The target is a lytic transglycosylase domain-containing protein from Alphaproteobacteria, possibly just one domain of it.

Target sequence: SQACAPSVAPETLAAIAHVESRFNPLAIGVNRGGRRPPPARDAAEAARMARSLLATGANLDLGLAQINSSNLTWLGLTVEQAFDPCRNLAAAATVLRAGYQVSGPTAEDAQTALRVALSRYNTGDASRGFRNGYVGRVENAAVTLRLSAPPSSTLPTI

Starting minibinder: QSFDFITEVIQLMALYHQSPPEKREAITEKFKKILNSEKAKEFEEEYGMTAEEFAEKMKKLLN

The two are predicted to dock like this:
Amino acid sequence: SQACAPSVAPETLAAIAHVESRFNPLAIGVNRGGRRPPPARDAAEAARMARSLLATGANLDLGLAQINSSNLTWLGLTVEQAFDPCRNLAAAATVLRAGYQVSGPTAEDAQTALRVALSRYNTGDASRGFRNGYVGRVENAAVTLRLSAPPSSTLPTI
Amino acid sequence: QSFDFITEVIQLMALYHQSPPEKREAITEKFKKILNSEKAKEFEEEYGMTAEEFAEKMKKLLN
């Protein structure tokens, strides 16, 4: 049966994971100038390291899609679950959808909304993720992963 | 479902690259099993791409 079924296209989530962590499910990013911890050997160690850093007031990005620690409560996600690939990607889909705001009825409008949602995913801002190259990097990875015969300008609505 | 297949492929790729050479053969065998699994069939039916083709595309991104 299905344990994890996000409502975002799989190639998009895989592309985010590639760009965010190079597919490292145990990645810990430390925001606002903190020192990055040594690589963890397994999820239990990653979770202990993350909890220790969070106890000092650090802001972290966790796991495959680099879920920000400030989002854990509203996502209903534990630190341990953030290092589970399935739960992390499902959480990433939820965050992406939260920033997804379609302004019109066309396929082009949906594609624009997804690109803006990617910018918000990375930066919290509708435009900075375009300027820093993030949106382009995710799109390039998603094209490489192309899971069906998709038009390059059409993305699924979420 | 097919997303479960994608997640398992990602996890095995990460484990392979983080593992010492003596453990990589066992991980490769797990790869072969997942590529022939029911999850792989569900993926292939939903996306029209073979499981092996997807795995090769993922390997390309890691280089």

None of these binders has been made or tested; all structures and binding effects are predictions.

## Mutant 1: F43->A

Binder F43, in helix 3, rests against L147 in a target loop. Comparing F43->A with the starting design, predicted binding favors the start. The mutant has no reliable bound structure to inspect, but alanine is probably too short to cover the leucine as the ring does.

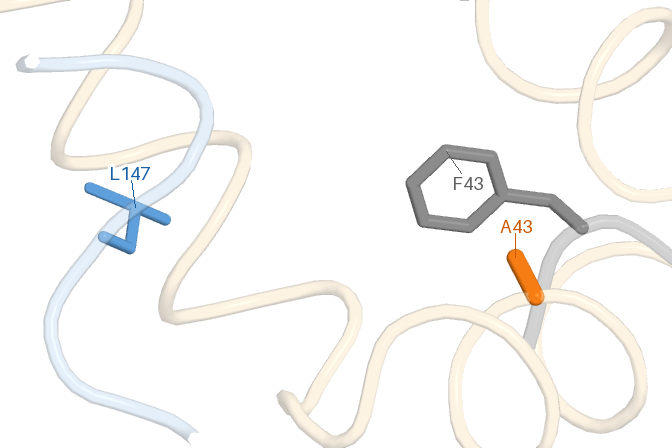
F43->A beside target L147, with the old side chain in gray, the new one in orange and target residues in blue. Dashes in these pictures mark polar contacts in a single prediction; the text counts only contacts that most of the models share.

## Mutant 2: S2->E/F54->H/M58->I

Binder S2 has no stable partner on the target. In helix 4, F54 grazes target L145 and L147, and M58 lies against target F23 and L145. The predicted effect of the combined edits on binding is detrimental. The mutant cannot be placed with confidence. A polar histidine may sit poorly beside leucines, but this mutant alone cannot single out a cause.

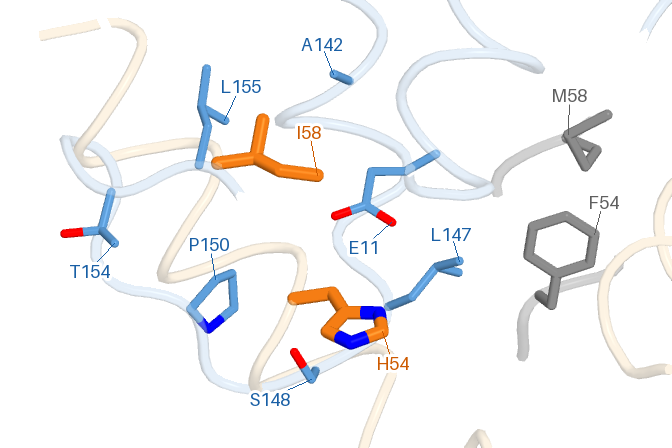
F54->H/M58->I, laid onto the earlier design's pose, with target residues including A142, L147, S148 and P150.

## Mutant 3: D4->V

Binder D4, in helix 1, only brushes target S1 and C4. Computed against the starting design, D4->V is flat for binding. Valine still brushes C4, while binder K57 loses its hydrogen bond to the backbone of target T144. Position 4 seems too peripheral for a nonpolar side chain to gain much.

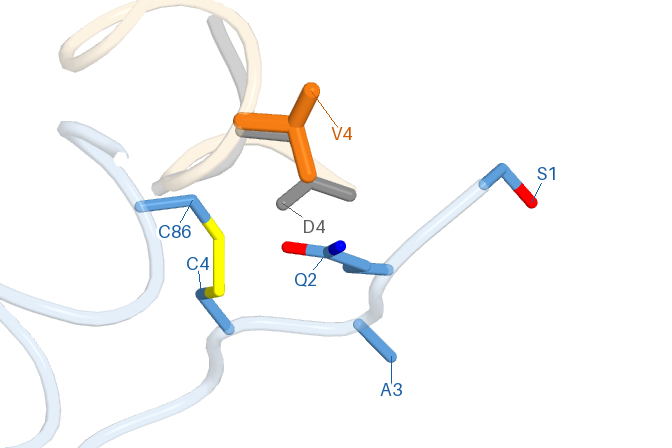
D4->V near target S1, C4 and C86.

## Mutant 4: F54->Q

This edit acts alone on the binder ring that grazes target L145 and L147. With F54->Q introduced, predicted affinity falls, and again no dependable bound structure emerges. A polar replacement here is thus enough to hurt the prediction. Since its target contact is so light, F54 may also support the binder's own hydrophobic core.

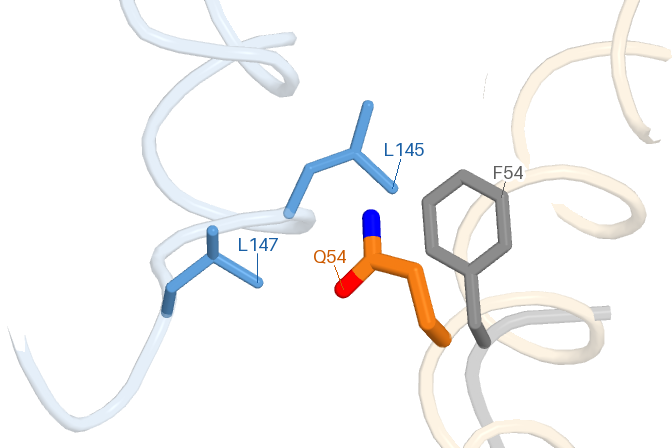
F54->Q near target L145 and L147.

## Mutant 5: T7->V

Binder T7, in helix 1, sits against P85 and C86 of a target helix. The model suggests that T7->V leaves affinity higher than before. Valine stays against P85, though its contact with C86 is less consistent, and binder L62 gains contact with target R22. Valine has nearly the shape of threonine, with a methyl in place of the hydroxyl, which probably suits this nonpolar patch. The edit is carried forward.

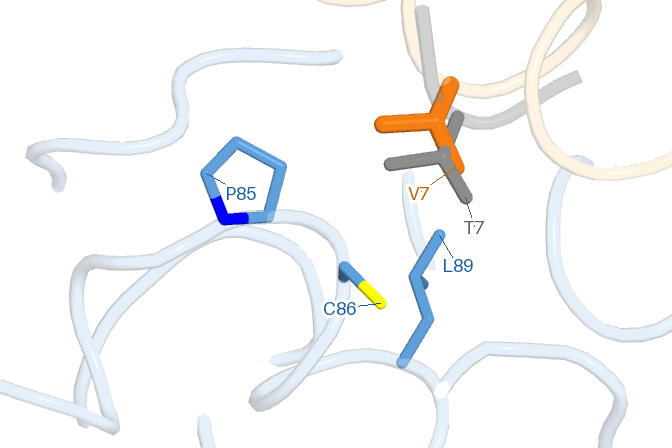
T7->V with target P85, C86 and L89.

## Mutant 6: D4->Q

In the best design so far, binder D4 hydrogen-bonds to the backbone of target S1. Set against that design, D4->Q gives a tie in predicted binding. Glutamine finds no lasting partner, so an exposed bond to the end of the target chain is apparently worth little. D4 stays.

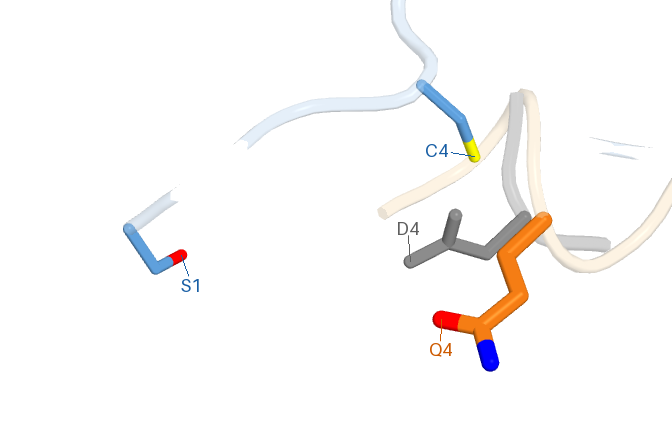
D4->Q near target S1 and C4.

## Mutant 7: A14->G

Binder A14, in helix 1, presses its methyl group against target P25. The computed effect of A14->G on binding is favorable. Glycine only skims target R22 and F23, but binder I10 now reaches the target's A14. Glycine usually costs a helix some stability, so the likely compensation is steric: without the methyl, helix 1 may settle more comfortably against the target loop. The edit is kept.

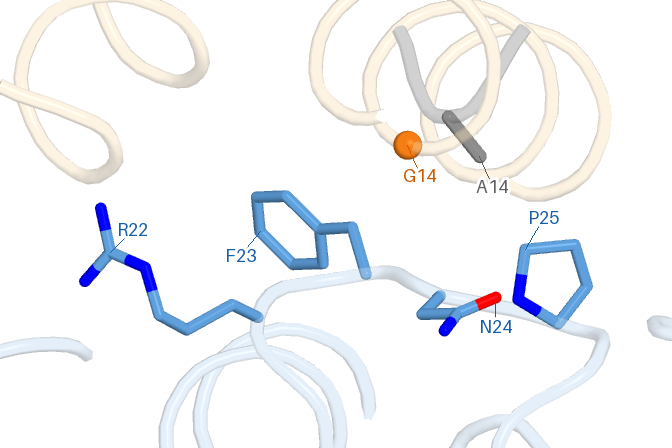
A14->G beside target R22, F23, N24 and P25.

## Mutant 8: F3->N

Binder F3 nestles among target C4, P6, P10, L13 and L89. Computed against the best design so far, F3->N is negative for binding. Asparagine gives up those contacts for a hydrogen bond to the backbone of target A5. That bond probably cannot repay the loss of buried nonpolar surface.

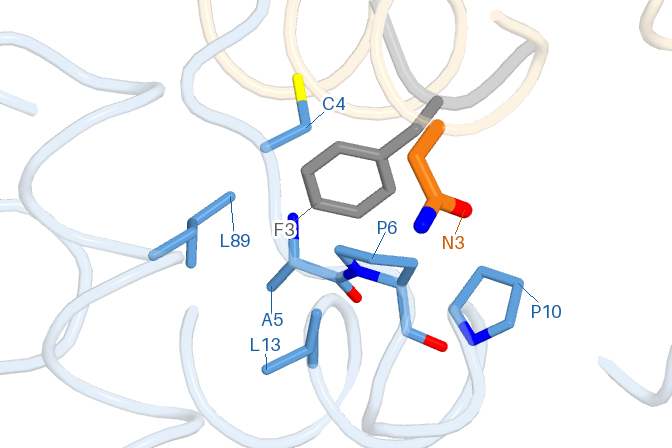
F3->N among target C4, A5, P6, P10, L13 and L89.

## Mutant 9: G14->V/Q18->A/E38->P

Binder G14 skims target R22 and F23, Q18 touches and hydrogen-bonds to target N24, and E38, in helix 3, makes no steady contact. With these edits introduced, predicted affinity falls sharply. V14 meets target F23 and P25, while A18 and P38 have no stable partners. Binder I10 loses target A14, K57 its bond to target T144, and L62 its side-chain contact with target R22. Valine may wedge the helix away, alanine removes a hydrogen bond, and proline may distort helix 3; their shares cannot be separated.

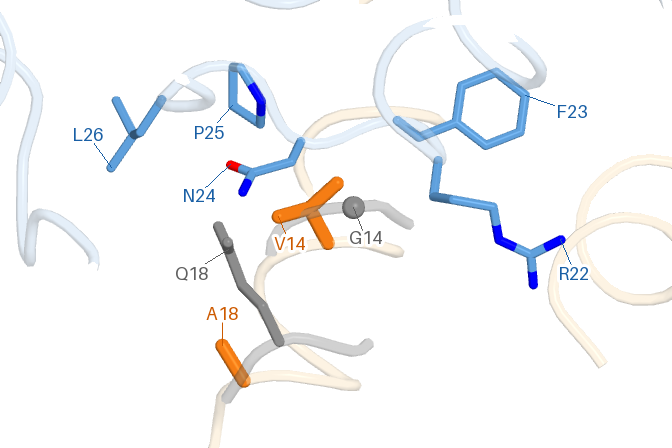
G14->V/Q18->A beside the target loop from R22 to L26.

## Mutant 10: F3->M

Binder F3 still occupies the patch formed by target C4, P6, P10, L13 and L89. The model suggests that F3->M leaves affinity where it was. Methionine keeps only C4 and P10, and binder V7 slips off target C86. Taken with the asparagine result, this suggests that a sizable nonpolar side chain matters more than aromaticity. F3 is retained.

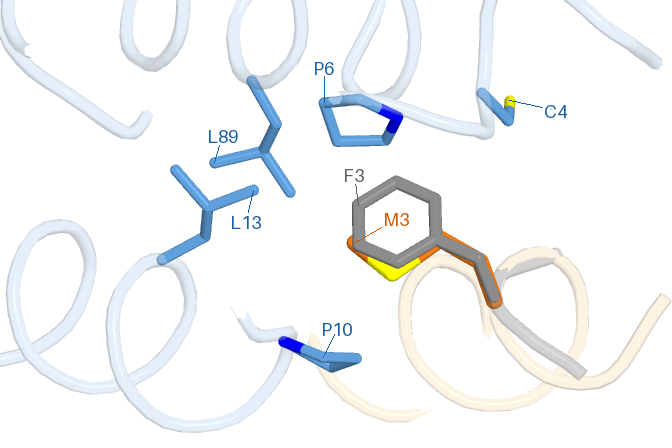
F3->M among target C4, P6, P10, L13 and L89.

## Mutant 11: M58->I

Binder M58 lies against target F23 and L145. Between M58->I and the best design so far, predicted binding favors the mutant by a wide margin. Isoleucine keeps both partners, but helix 1 changes its contacts: binder Q11 gains target P25, L15 gains target P25 and L26, and I10 loses target A14 and L64. The shorter, stiffer side chain may let the binder seat itself better on that loop. The same edit was part of mutant 2, whose loss therefore probably came from the accompanying edits or the earlier background. I58 is carried forward.

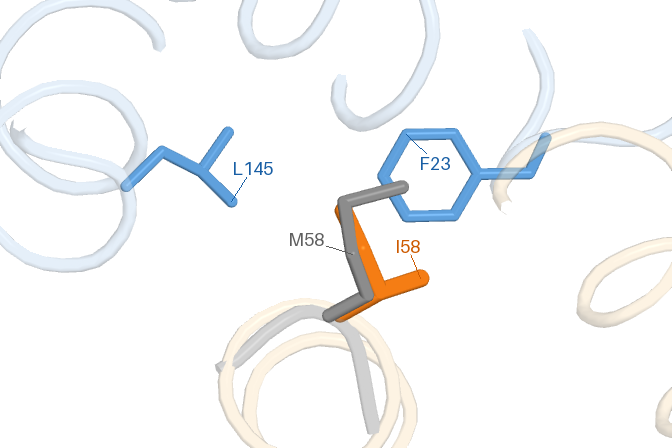
M58->I with target F23 and L145.

## Mutant 12: H17->Y

Binder H17, in helix 1, makes glancing contact with target R22. The predicted effect of H17->Y on binding is neutral. An aromatic ring can stack against arginine, but this tyrosine forms no steady contact, and H17 stays.

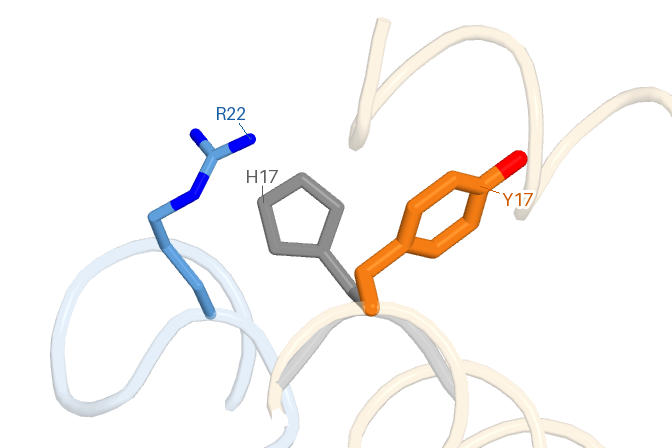
H17->Y near target R22.

## Mutant 13: L61->W

Binder L61, in helix 4, fits among target H18, F23, A141, T144 and L145. Computed against the best design so far, L61->W is strongly negative for binding. Tryptophan keeps these neighbors and adds target A14 and A15. Binder F54 gains target L145, while L15 loses target L26. The pocket probably suits leucine already, and the bulky indole may disturb the fit elsewhere even as it touches more of the target.

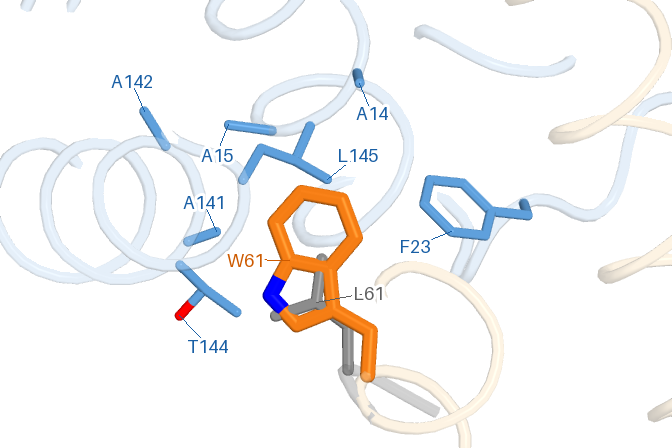
L61->W among target A14, A15, F23, A141, T144 and L145.

## Mutant 14: Q11->F/L15->G/F54->L

Binder Q11 lies against target P25 and P85, L15 against P25 and L26, and F54 against L147. With these edits introduced, predicted affinity drops steeply. F11 keeps both prolines, but G15 loses contact and L54 only grazes L147. Although binder I10 regains target A14, F43 loses target L147, I58 loses L145, and L62 loses its side-chain contact with R22. Shrinking hydrophobic side chains on separate helices plausibly loosens the interface, though no one edit can be blamed.

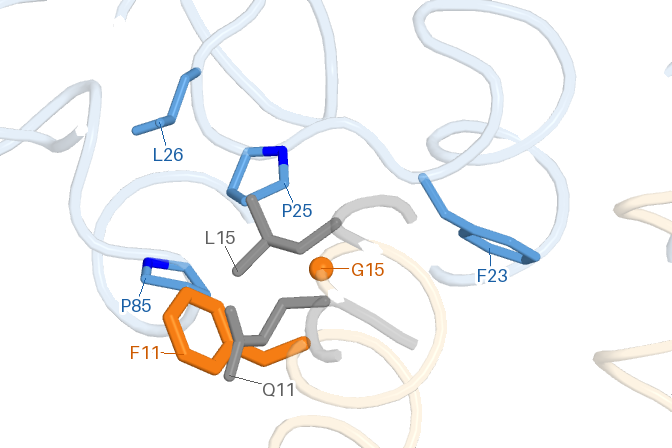
Q11->F/L15->G with target F23, P25, L26 and P85.

## Mutant 15: N63->D

N63, the binder's last residue, just reaches target R22. The model suggests that N63->D leaves affinity unchanged. Aspartate could pair with arginine, but no stable contact forms, perhaps because the chain end is mobile. N63 stays.

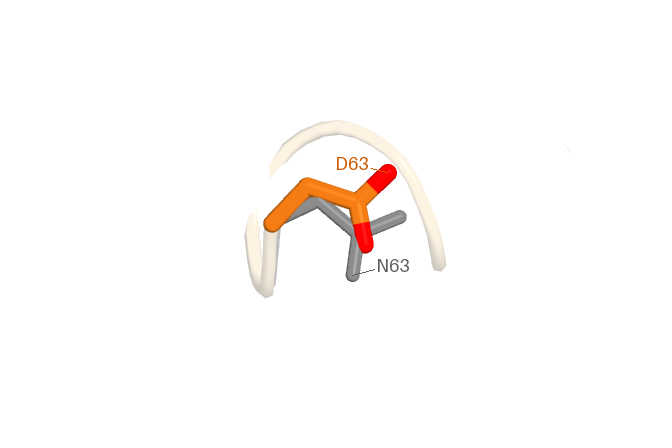
N63->D, with no target residue close enough to be drawn.

## Mutant 16: D4->E

Binder D4 now lightly touches target C4 and C86. Against the best design so far, D4->E is a predicted tie. The longer glutamate rests against C4 and hydrogen-bonds to the backbone of target S1. As with valine and glutamine, changes at this edge seem to count for little, and D4 remains.

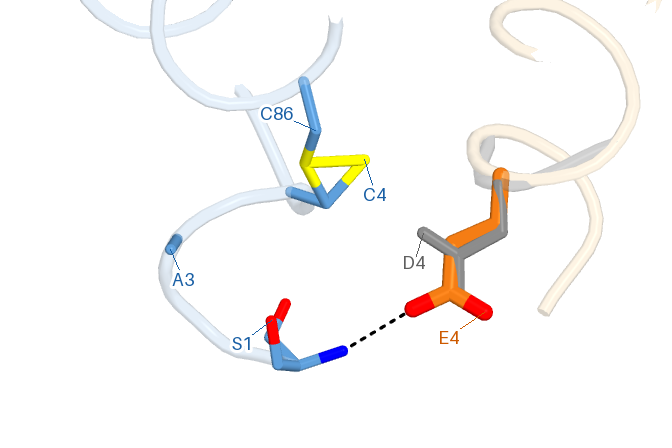
D4->E near target S1, A3, C4 and C86.

## Mutant 17: V9->L/Q11->S/E46->K

Binder Q11 contacts target P25 and P85, whereas V9 in helix 1 and E46 in helix 3 have no steady target partners. The computed effect of these edits on binding is favorable. S11 keeps both prolines, and L9 and K46 remain out of contact. Binder I10 regains target A14, F54 gains L145 and K57 settles against T144, while I58 loses L145. The small serine may allow a closer fit, but leucine and lysine could equally act through the binder's fold or charge. All three edits are carried forward.

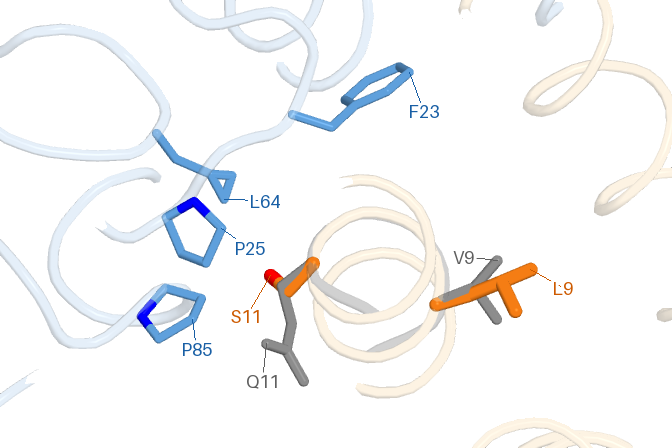
V9->L/Q11->S with target F23, P25, L64 and P85.

## Mutant 18: H17->Y

In the updated design, binder H17 still only brushes target R22. Computed against the best design so far, H17->Y is flat for binding. Tyrosine again finds no lasting partner, suggesting that this position lies outside the working interface. It is not kept.

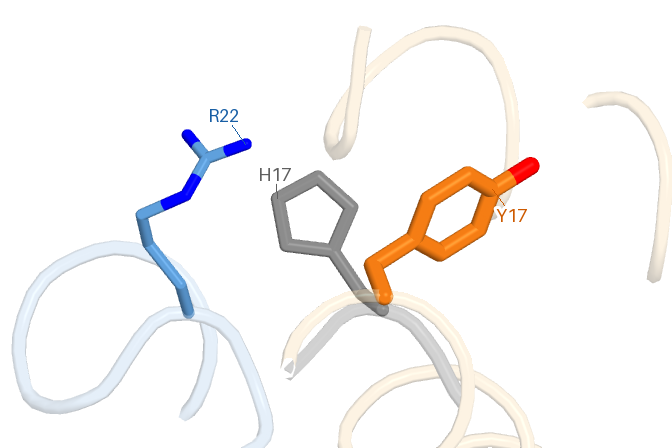
H17->Y near target R22 in the updated design.

## What the target wants

The best design overall is mutant 17, which carries T7->V/V9->L/Q11->S/A14->G/E46->K/M58->I. It is predicted to bind far better than the start, with a confidently modelled interface.

Final sequence: QSFDFIVELISLMGLYHQSPPEKREAITEKFKKILNSEKAKEFEEKYGMTAEEFAEKIKKLLN

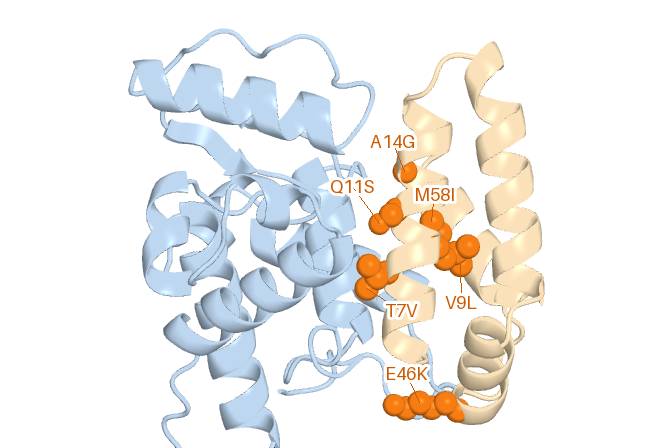
The final complex, with the target in pale blue, the binder in pale orange and side chains that differ from the start as orange spheres.

The predictions favor a mostly nonpolar binding face with closely matched side-chain sizes. On helix 1, they favor a large hydrophobic residue, phenylalanine or methionine, at position 3 against target C4 and P10, valine at 7 against P85 and C86, and glycine at 14 beside the loop containing F23. Binder I10 covers target A14, F23 and L64, S11 sits against P25 and P85, L15 against P25 and L26, and Q18 against N24, although no edit tests these four positions alone.

On the other side, the predictions favor keeping binder F43 and F54 over target L147, which Y47 and M49 also cover. They favor isoleucine at 58 against target F23, and leucine at 61 in the pocket lined by H18, F23, A141, T144 and L145. Backbone hydrogen bonds complete the interface, joining binder K57 to the main chain of target T144 and the main chain of binder L62 to target R22.

The edits tried at binder positions 4, 17 and 63 make little predicted difference. What the predictions discourage is a polar residue at 3 or 54, cutting 43 back to alanine, tryptophan at 61 and, less certainly, added bulk at 14.